The binder covers a patch of a bacterial PepSY domain-containing protein made up of β-strands, the end of a helix and nearby loops. The strands offer aromatic and aliphatic side chains, mixed with charged residues and backbone groups available for hydrogen bonding.

Target sequence: MKHILTAAALMLASGLASAAADCPKAPQNQWLPVLEMQKKIVNEYGFAIKRFVTDGNCYEIYGWGLNEAKTKFVEVEVYFNPVTGAIVKKKARD

Starting design, an 88-residue minibinder: MISREELEKALKKLKERLKGIDDLDEIRDVVYDFLTKVVDPDMPELAARSIARAIKRRVKRHRGDPKRGVRLAVENLREILRQIRAKQ

This is the structural model for those sequences.
């Protein structure tokens, strides 16, 4: 308990991912190599990448993707699980 | 980045050039050169390459109507560049 305290709960205090996205913690040697992740982002998901960064436990891009109607590219901010490459959170603007 | 007027003229020339290209990899390379040599020599490499690949993908998905595919691809490119300019 003590820790309780908990726990660090605490922790939740820690601003619980509301700051960015909630990716699982994993040792970085288990992360997809950066180049491989970027290829997956472009080739499988179809995004164009303006900027690629690490944000907490996630890979993250700012870039462009097709809107839902598939009529035009809009700005997107997308977070990926760095081990699996799966999308964890996507924010489209405009 | 070049001016809005110069960009529109350059996009028009790009569209005509792309209509004459059958090879998708050549289309990607032409768009990459357009971005880095005509539009903005300081464009980040990752952005230029990924935009060029996205444009190639639009053309590839319209192989049944190549003229329309190129038109849509250039419209998509124009929109991306408008958004880049708006943030400057």
């Amino acid at each position: 308990m003590k820790h309780i305290l908990t726990a660090a709960a605490l922790m939740l205090a820690s601003g619980l991912a509301s700051a960015a996205a909630d990716c699982p913690k994993a040792p970085q040697n288990q992360w997809l190599p950066v180049l491989e992740m970027q290829k997956k982002i472009v080739n499988e998901y179809g995004f164009a990448i303006k900027r690629f960064v690490t944000d907490g436990n996630c890979y993250e891009i700012y870039g462009w993707g097709l809107n839902e109607a598939k009529t035009k590219f809009v700005e997107v901010e997308v977070y990926f699980n760095p081990v699996t490459g799966a999308i964890v959170k996507k924010k489209a603007r405009d | 980045m070049i001016s809005r007027e110069e960009l529109e003229k350059a996009l028009k020339k790009l569209k005509e050039r792309l209509k004459g290209i059958d090879d998708l990899d050549e289309i990607r390379d032409v768009v990459y050169d357009f971005l880095t040599k005509v539009v903005d020599p300081d464009m980040p490499e990752l952005a230029a390459r990924s935009i060029a690949r996205a444009i190639k993908r639009r053309v590839k998905r319209h192989r049944g109507d190549p003229k329309r595919g190129v038109r849509l691809a250039v419209e998509n490119l124009r929109e991306i560049l408008r958004q880049i300019r708006a943030k400057q």

All structures and outcomes here are predicted by a model, with no experimental test.

The binder meets the target with two helices. Helix 3 runs from L46, against target Q38 and I49, to R58, against target L66 and F73. Helix 4 sets N76 and I80 against target F73, and I80, Q83 and I84 around target W64. Each trial makes one substitution in the working design, meaning the best design so far, and is compared with it.

Trial 1, I80P, gives a poorer predicted binder than the start. The isoleucine lies against target W64 and F73, and with proline the binder cannot be placed reliably. Proline lacks the backbone NH that a helix needs, so it probably distorts helix 4 as well as removing this packing.

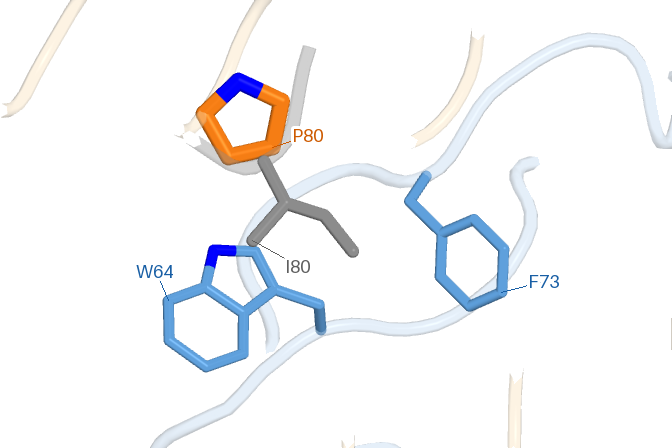
I80P laid onto the earlier design's pose, with the old side chain in gray, the new one in orange and target W64 and F73 in blue. Dashes in these pictures mark polar contacts in a single prediction; the discussion ignores those that don't recur across predictions.

Trial 2, R57M, leaves predicted binding about the same, and the arginine stays. From helix 3 it hydrogen-bonds to the backbone of target V42 and N43 and touches G46, whereas methionine makes no lasting contact. These bonds seem to add little, perhaps because water can satisfy the same groups.

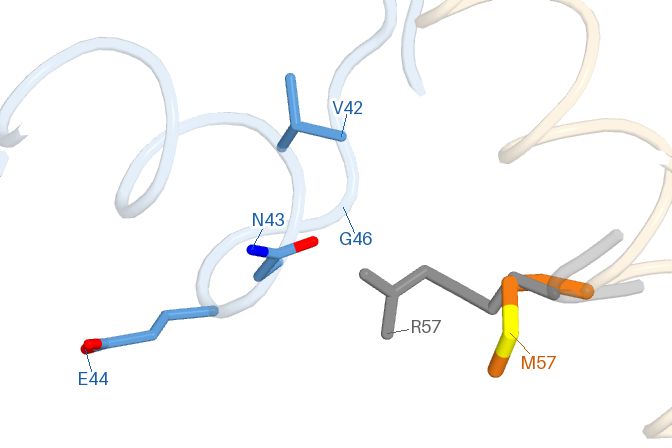
R57M beside target V42, N43, E44 and G46.

In trial 3, G69A, the modelled interface improves. Neither residue at this helix 4 position keeps in contact with the target, and the only new feature, binder R61 approaching the like-charged target K70, does not explain the gain. Alanine favors a helix more than glycine does, so it may steady the binder's own fold. G69A joins the working design.

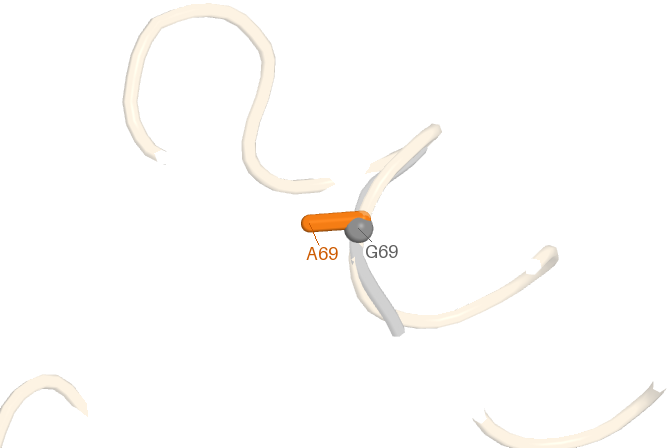
G69A, with no target residue close enough to be drawn.

Trial 4, A54F, is predicted to be severely damaging. The alanine on helix 3 sits against target F73, and the phenylalanine variant has no dependable binding position. A space that fits a methyl group probably cannot take a ring, however attractive two aromatic neighbors may sound.

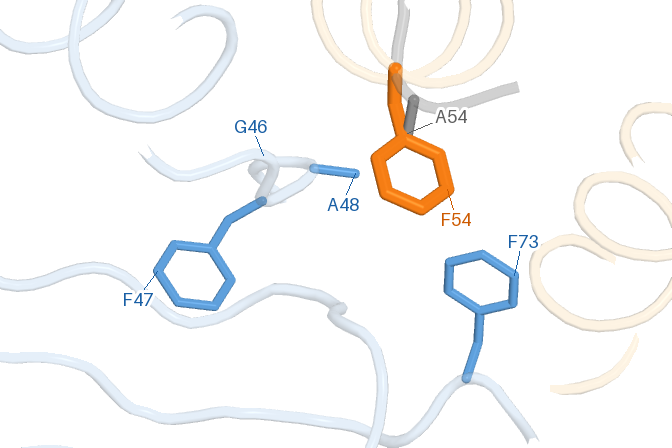
A54F with target G46, F47, A48 and F73.

With R58K in trial 5, predicted binding is far weaker. In the working design, the arginine rests on target L66 and F73 and hydrogen-bonds to the backbone of K70. Lysine keeps the charge, yet the placement of the binder becomes uncertain, suggesting that shape or hydrogen-bond geometry matters more here than charge.

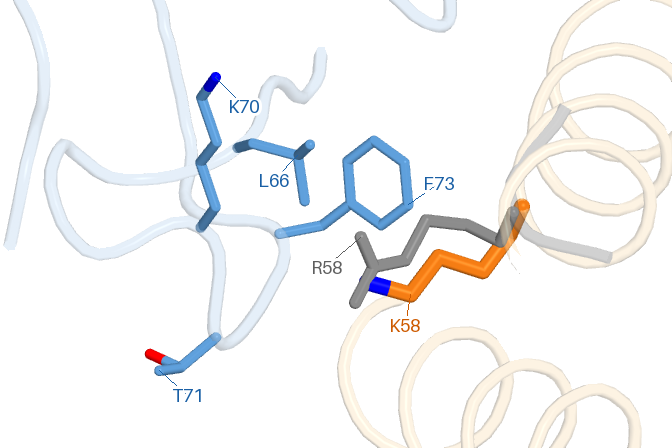
R58K near target L66, K70, T71 and F73.

Trial 6, R58L, yields a far better predicted binder. Leucine gives up the arginine's contacts with target L66 and K70, keeps F73 and adds T71. Around it, binder H62 gains a hydrogen bond to the backbone of target K70, binder L72 meets target T71, and binder N76 bonds to that threonine's backbone. The like-charge approach of binder R61 to target K70 disappears, as does the contact of binder I80 with target F73. A compact nonpolar side chain may let the target's loop settle against both helices. R58L is carried forward with G69A.

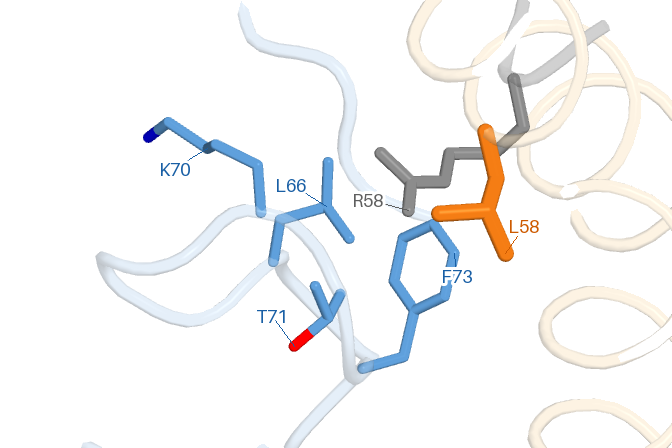
R58L near target L66, K70, T71 and F73.

Trial 7, Q83I, is predicted to be tolerated, with no clear gain, and is not kept. Isoleucine still touches target E75 but loses the glutamine's hydrogen bond to W64, while binder R57 picks up a contact with target G46. That hydrogen bond appears dispensable.

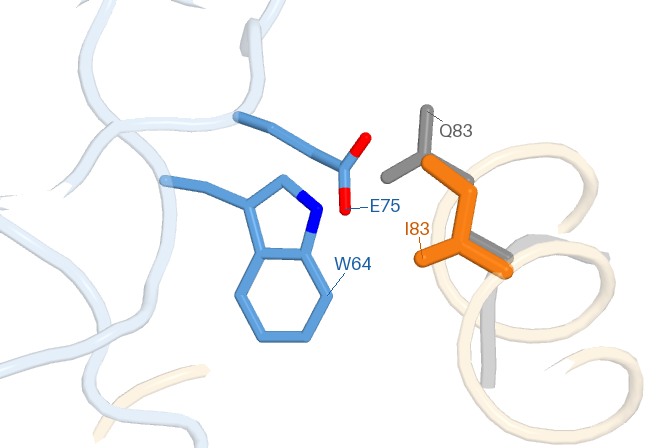
Q83I next to target W64 and E75.

Trial 8, A47G, is about level with the working design, which keeps its alanine. This helix 3 residue only grazes target I49 and K50, and glycine only grazes I49, so there is probably little packing to lose. Binder R57 again gains a contact with target G46.

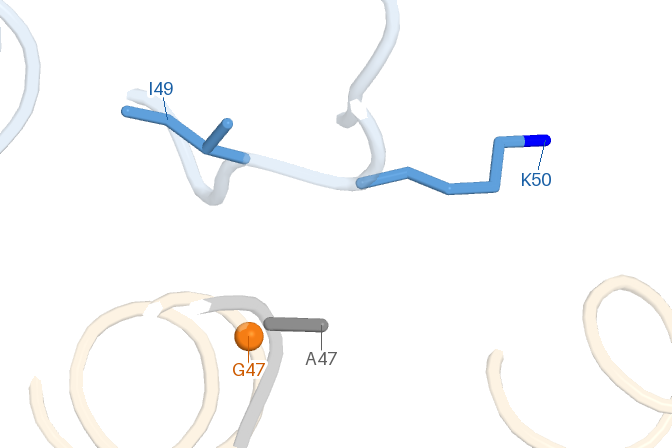
A47G beside target I49 and K50.

In trial 9, L72G, the modelled interface deteriorates sharply. The leucine on helix 4 leans on target T71, which glycine no longer holds. Binder L58 also loses target T71, and binder H62 loses its bond to the target K70 backbone. The loop contacts seem to depend on one another, and glycine may loosen the helix too.

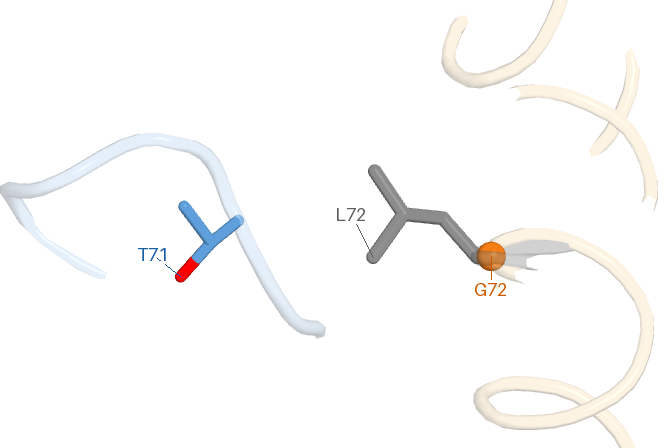
L72G with target T71.

Trial 10, I80R, is far inferior by the score. The isoleucine packs against target W64, and with arginine no reliable complex emerges. Arginine suits helices well, so the likely problem is a long, charged side chain in a nonpolar spot. Together with I80P, this points to a need for hydrophobic packing from an intact helix.

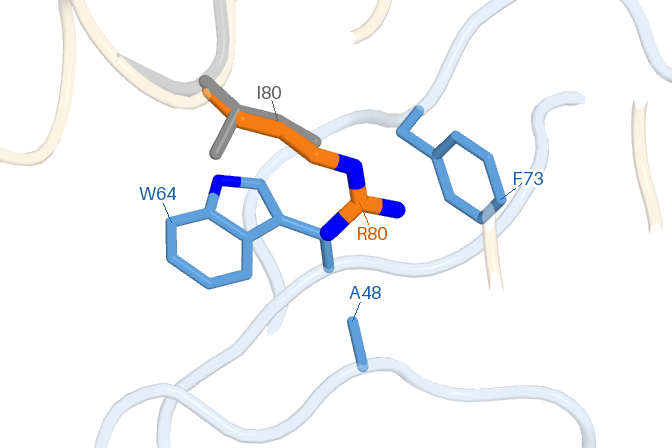
I80R laid onto the earlier design's pose, with target A48, W64 and F73.

Trial 11, N76F, makes a much poorer predicted binder. The asparagine hydrogen-bonds to the backbone of target T71 and F73 while nestling against K72 and F73. Phenylalanine is bulkier and its side chain cannot form those bonds, either of which could explain why the variant finds no well-defined position.

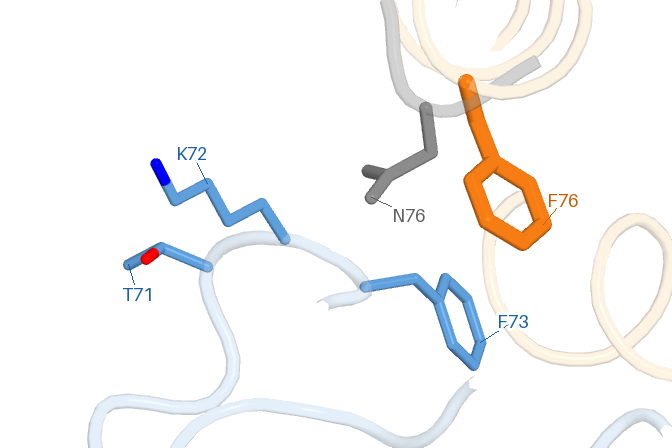
N76F among target T71, K72 and F73.

Trial 12 tests S50K, and predicted binding is much weaker. The serine on helix 3 tucks against target V42, A48 and I49 and hydrogen-bonds to the I49 backbone. With lysine the docking is uncertain, probably because a long side chain has no room where the helix passes so close to the strand.

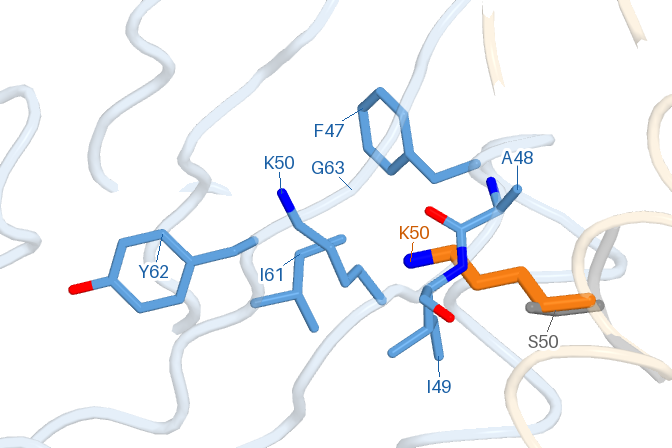
S50K laid onto the earlier design's pose, with target residues including F47, A48, I49 and K50.

Trial 13, I84W, leaves predicted binding essentially unchanged and is not adopted. Tryptophan lies against target K50 where isoleucine touches W64, and binder I80 regains target F73. This part of helix 4 seems to have room for a large residue, trading one contact for another.

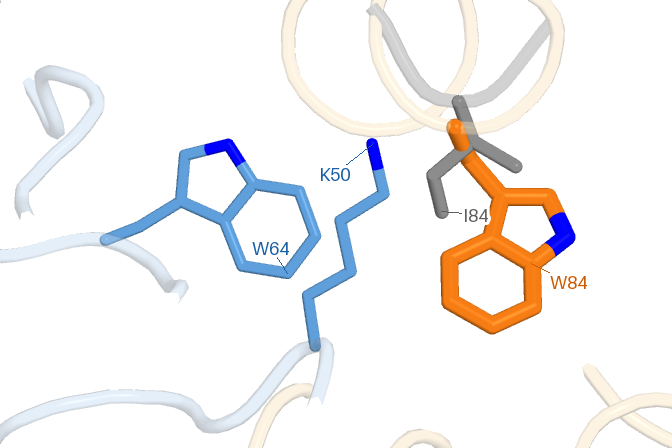
I84W with target K50 and W64.

Trial 14, L72Q, is predicted to be highly damaging. Glutamine only brushes target T71, where leucine packs steadily. Binder L58 loses both target T71 and F73, and binder H62 loses its bond to target K70. Since glutamine is comfortable in a helix, the simplest reading of this and L72G is that the loop needs leucine's nonpolar bulk.

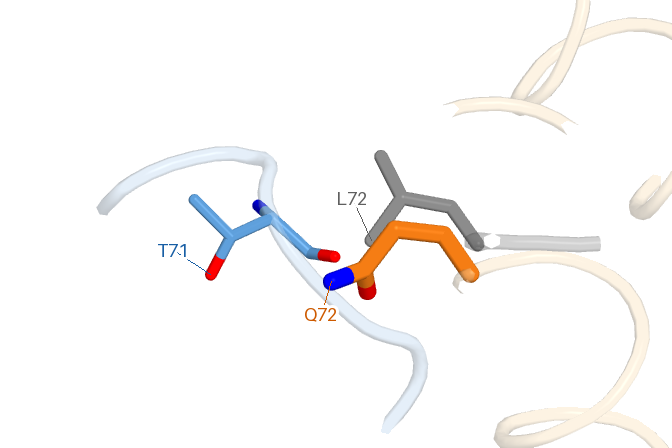
L72Q with target T71.

Trial 15, N76D, is markedly inferior by the score. Aspartate has nearly the shape of asparagine, yet the binder can no longer be positioned with confidence. Asparagine can both donate and accept hydrogen bonds at the target T71 and F73 backbone. Aspartate's side chain only accepts, and it may put a negative charge next to a backbone carbonyl.

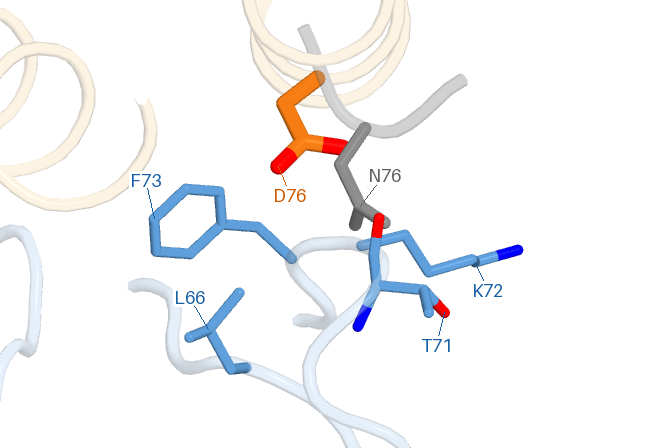
N76D among target L66, T71, K72 and F73.

With N76L in trial 16, the modelled interface deteriorates greatly. Leucine touches target F73 but makes none of the asparagine's backbone bonds, and the binder shifts. Binder A54, L58 and R61 lose target F73, T71 and K70 respectively, while binder R57 gains target G46. All three replacements lack the side-chain amide, which probably holds the binder in register.

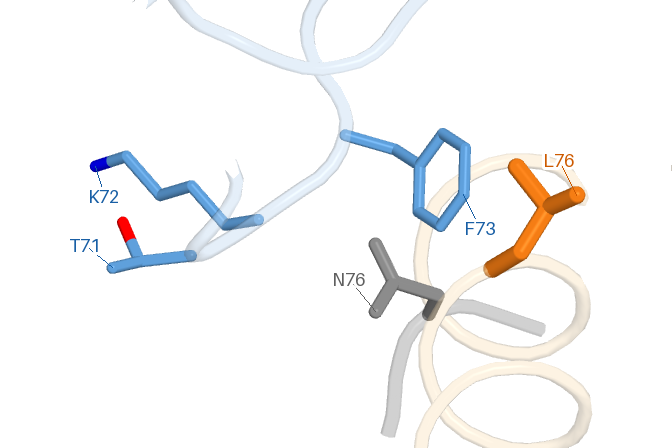
N76L among target T71, K72 and F73.

Trial 17, L58D, produces a far poorer predicted binder. Aspartate keeps the contact with target F73 but loses T71. Binder R61 and H62 also let go of target K70, and binder L72 of target T71. Leucine thus outranks arginine, lysine and aspartate here, consistent with a site that prefers an uncharged, hydrophobic residue.

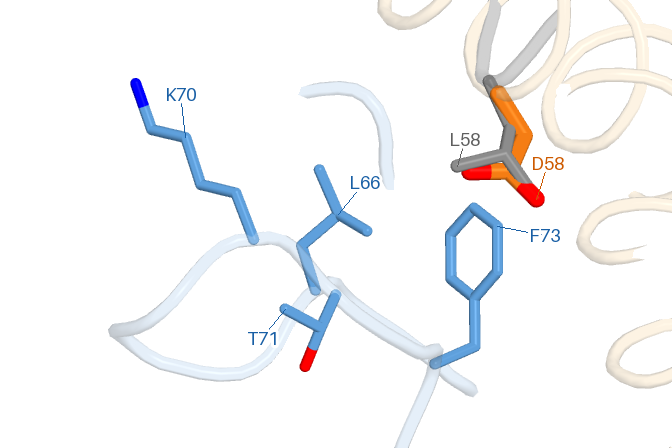
L58D near target L66, K70, T71 and F73.

The best design overall is R58L/G69A, from trial 6. It is far superior to the start by the score, and its interface is predicted with confidence.

Final sequence: MISREELEKALKKLKERLKGIDDLDEIRDVVYDFLTKVVDPDMPELAARSIARAIKRLVKRHRGDPKRAVRLAVENLREILRQIRAKQ

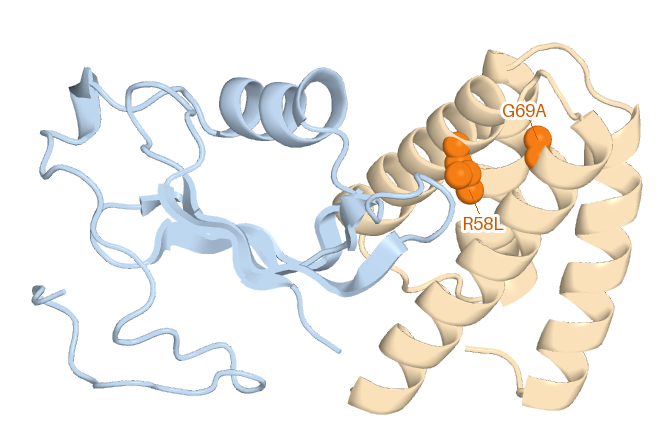
The whole final complex, with the target in pale blue, the binder in pale orange and the R58L/G69A side chains as orange spheres.

The predictions favor a binder that holds the target's K70 to K72 loop and neighboring F73 from both helices. On the binder, that means leucines at 58 and 72 against target T71, and asparagine at 76 to pair with the target backbone. They also favor small residues at binder positions 50 and 54, a hydrophobic residue such as isoleucine at 80 against target W64, and alanine over glycine at binder position 69. Binder positions 47, 57, 83 and 84 look more forgiving, though each is judged from a single substitution. The changes to avoid are bulk at 50 or 54, charge at 58 or 80, proline at 80, loss of nonpolar bulk at 72, and removal of the amide at 76.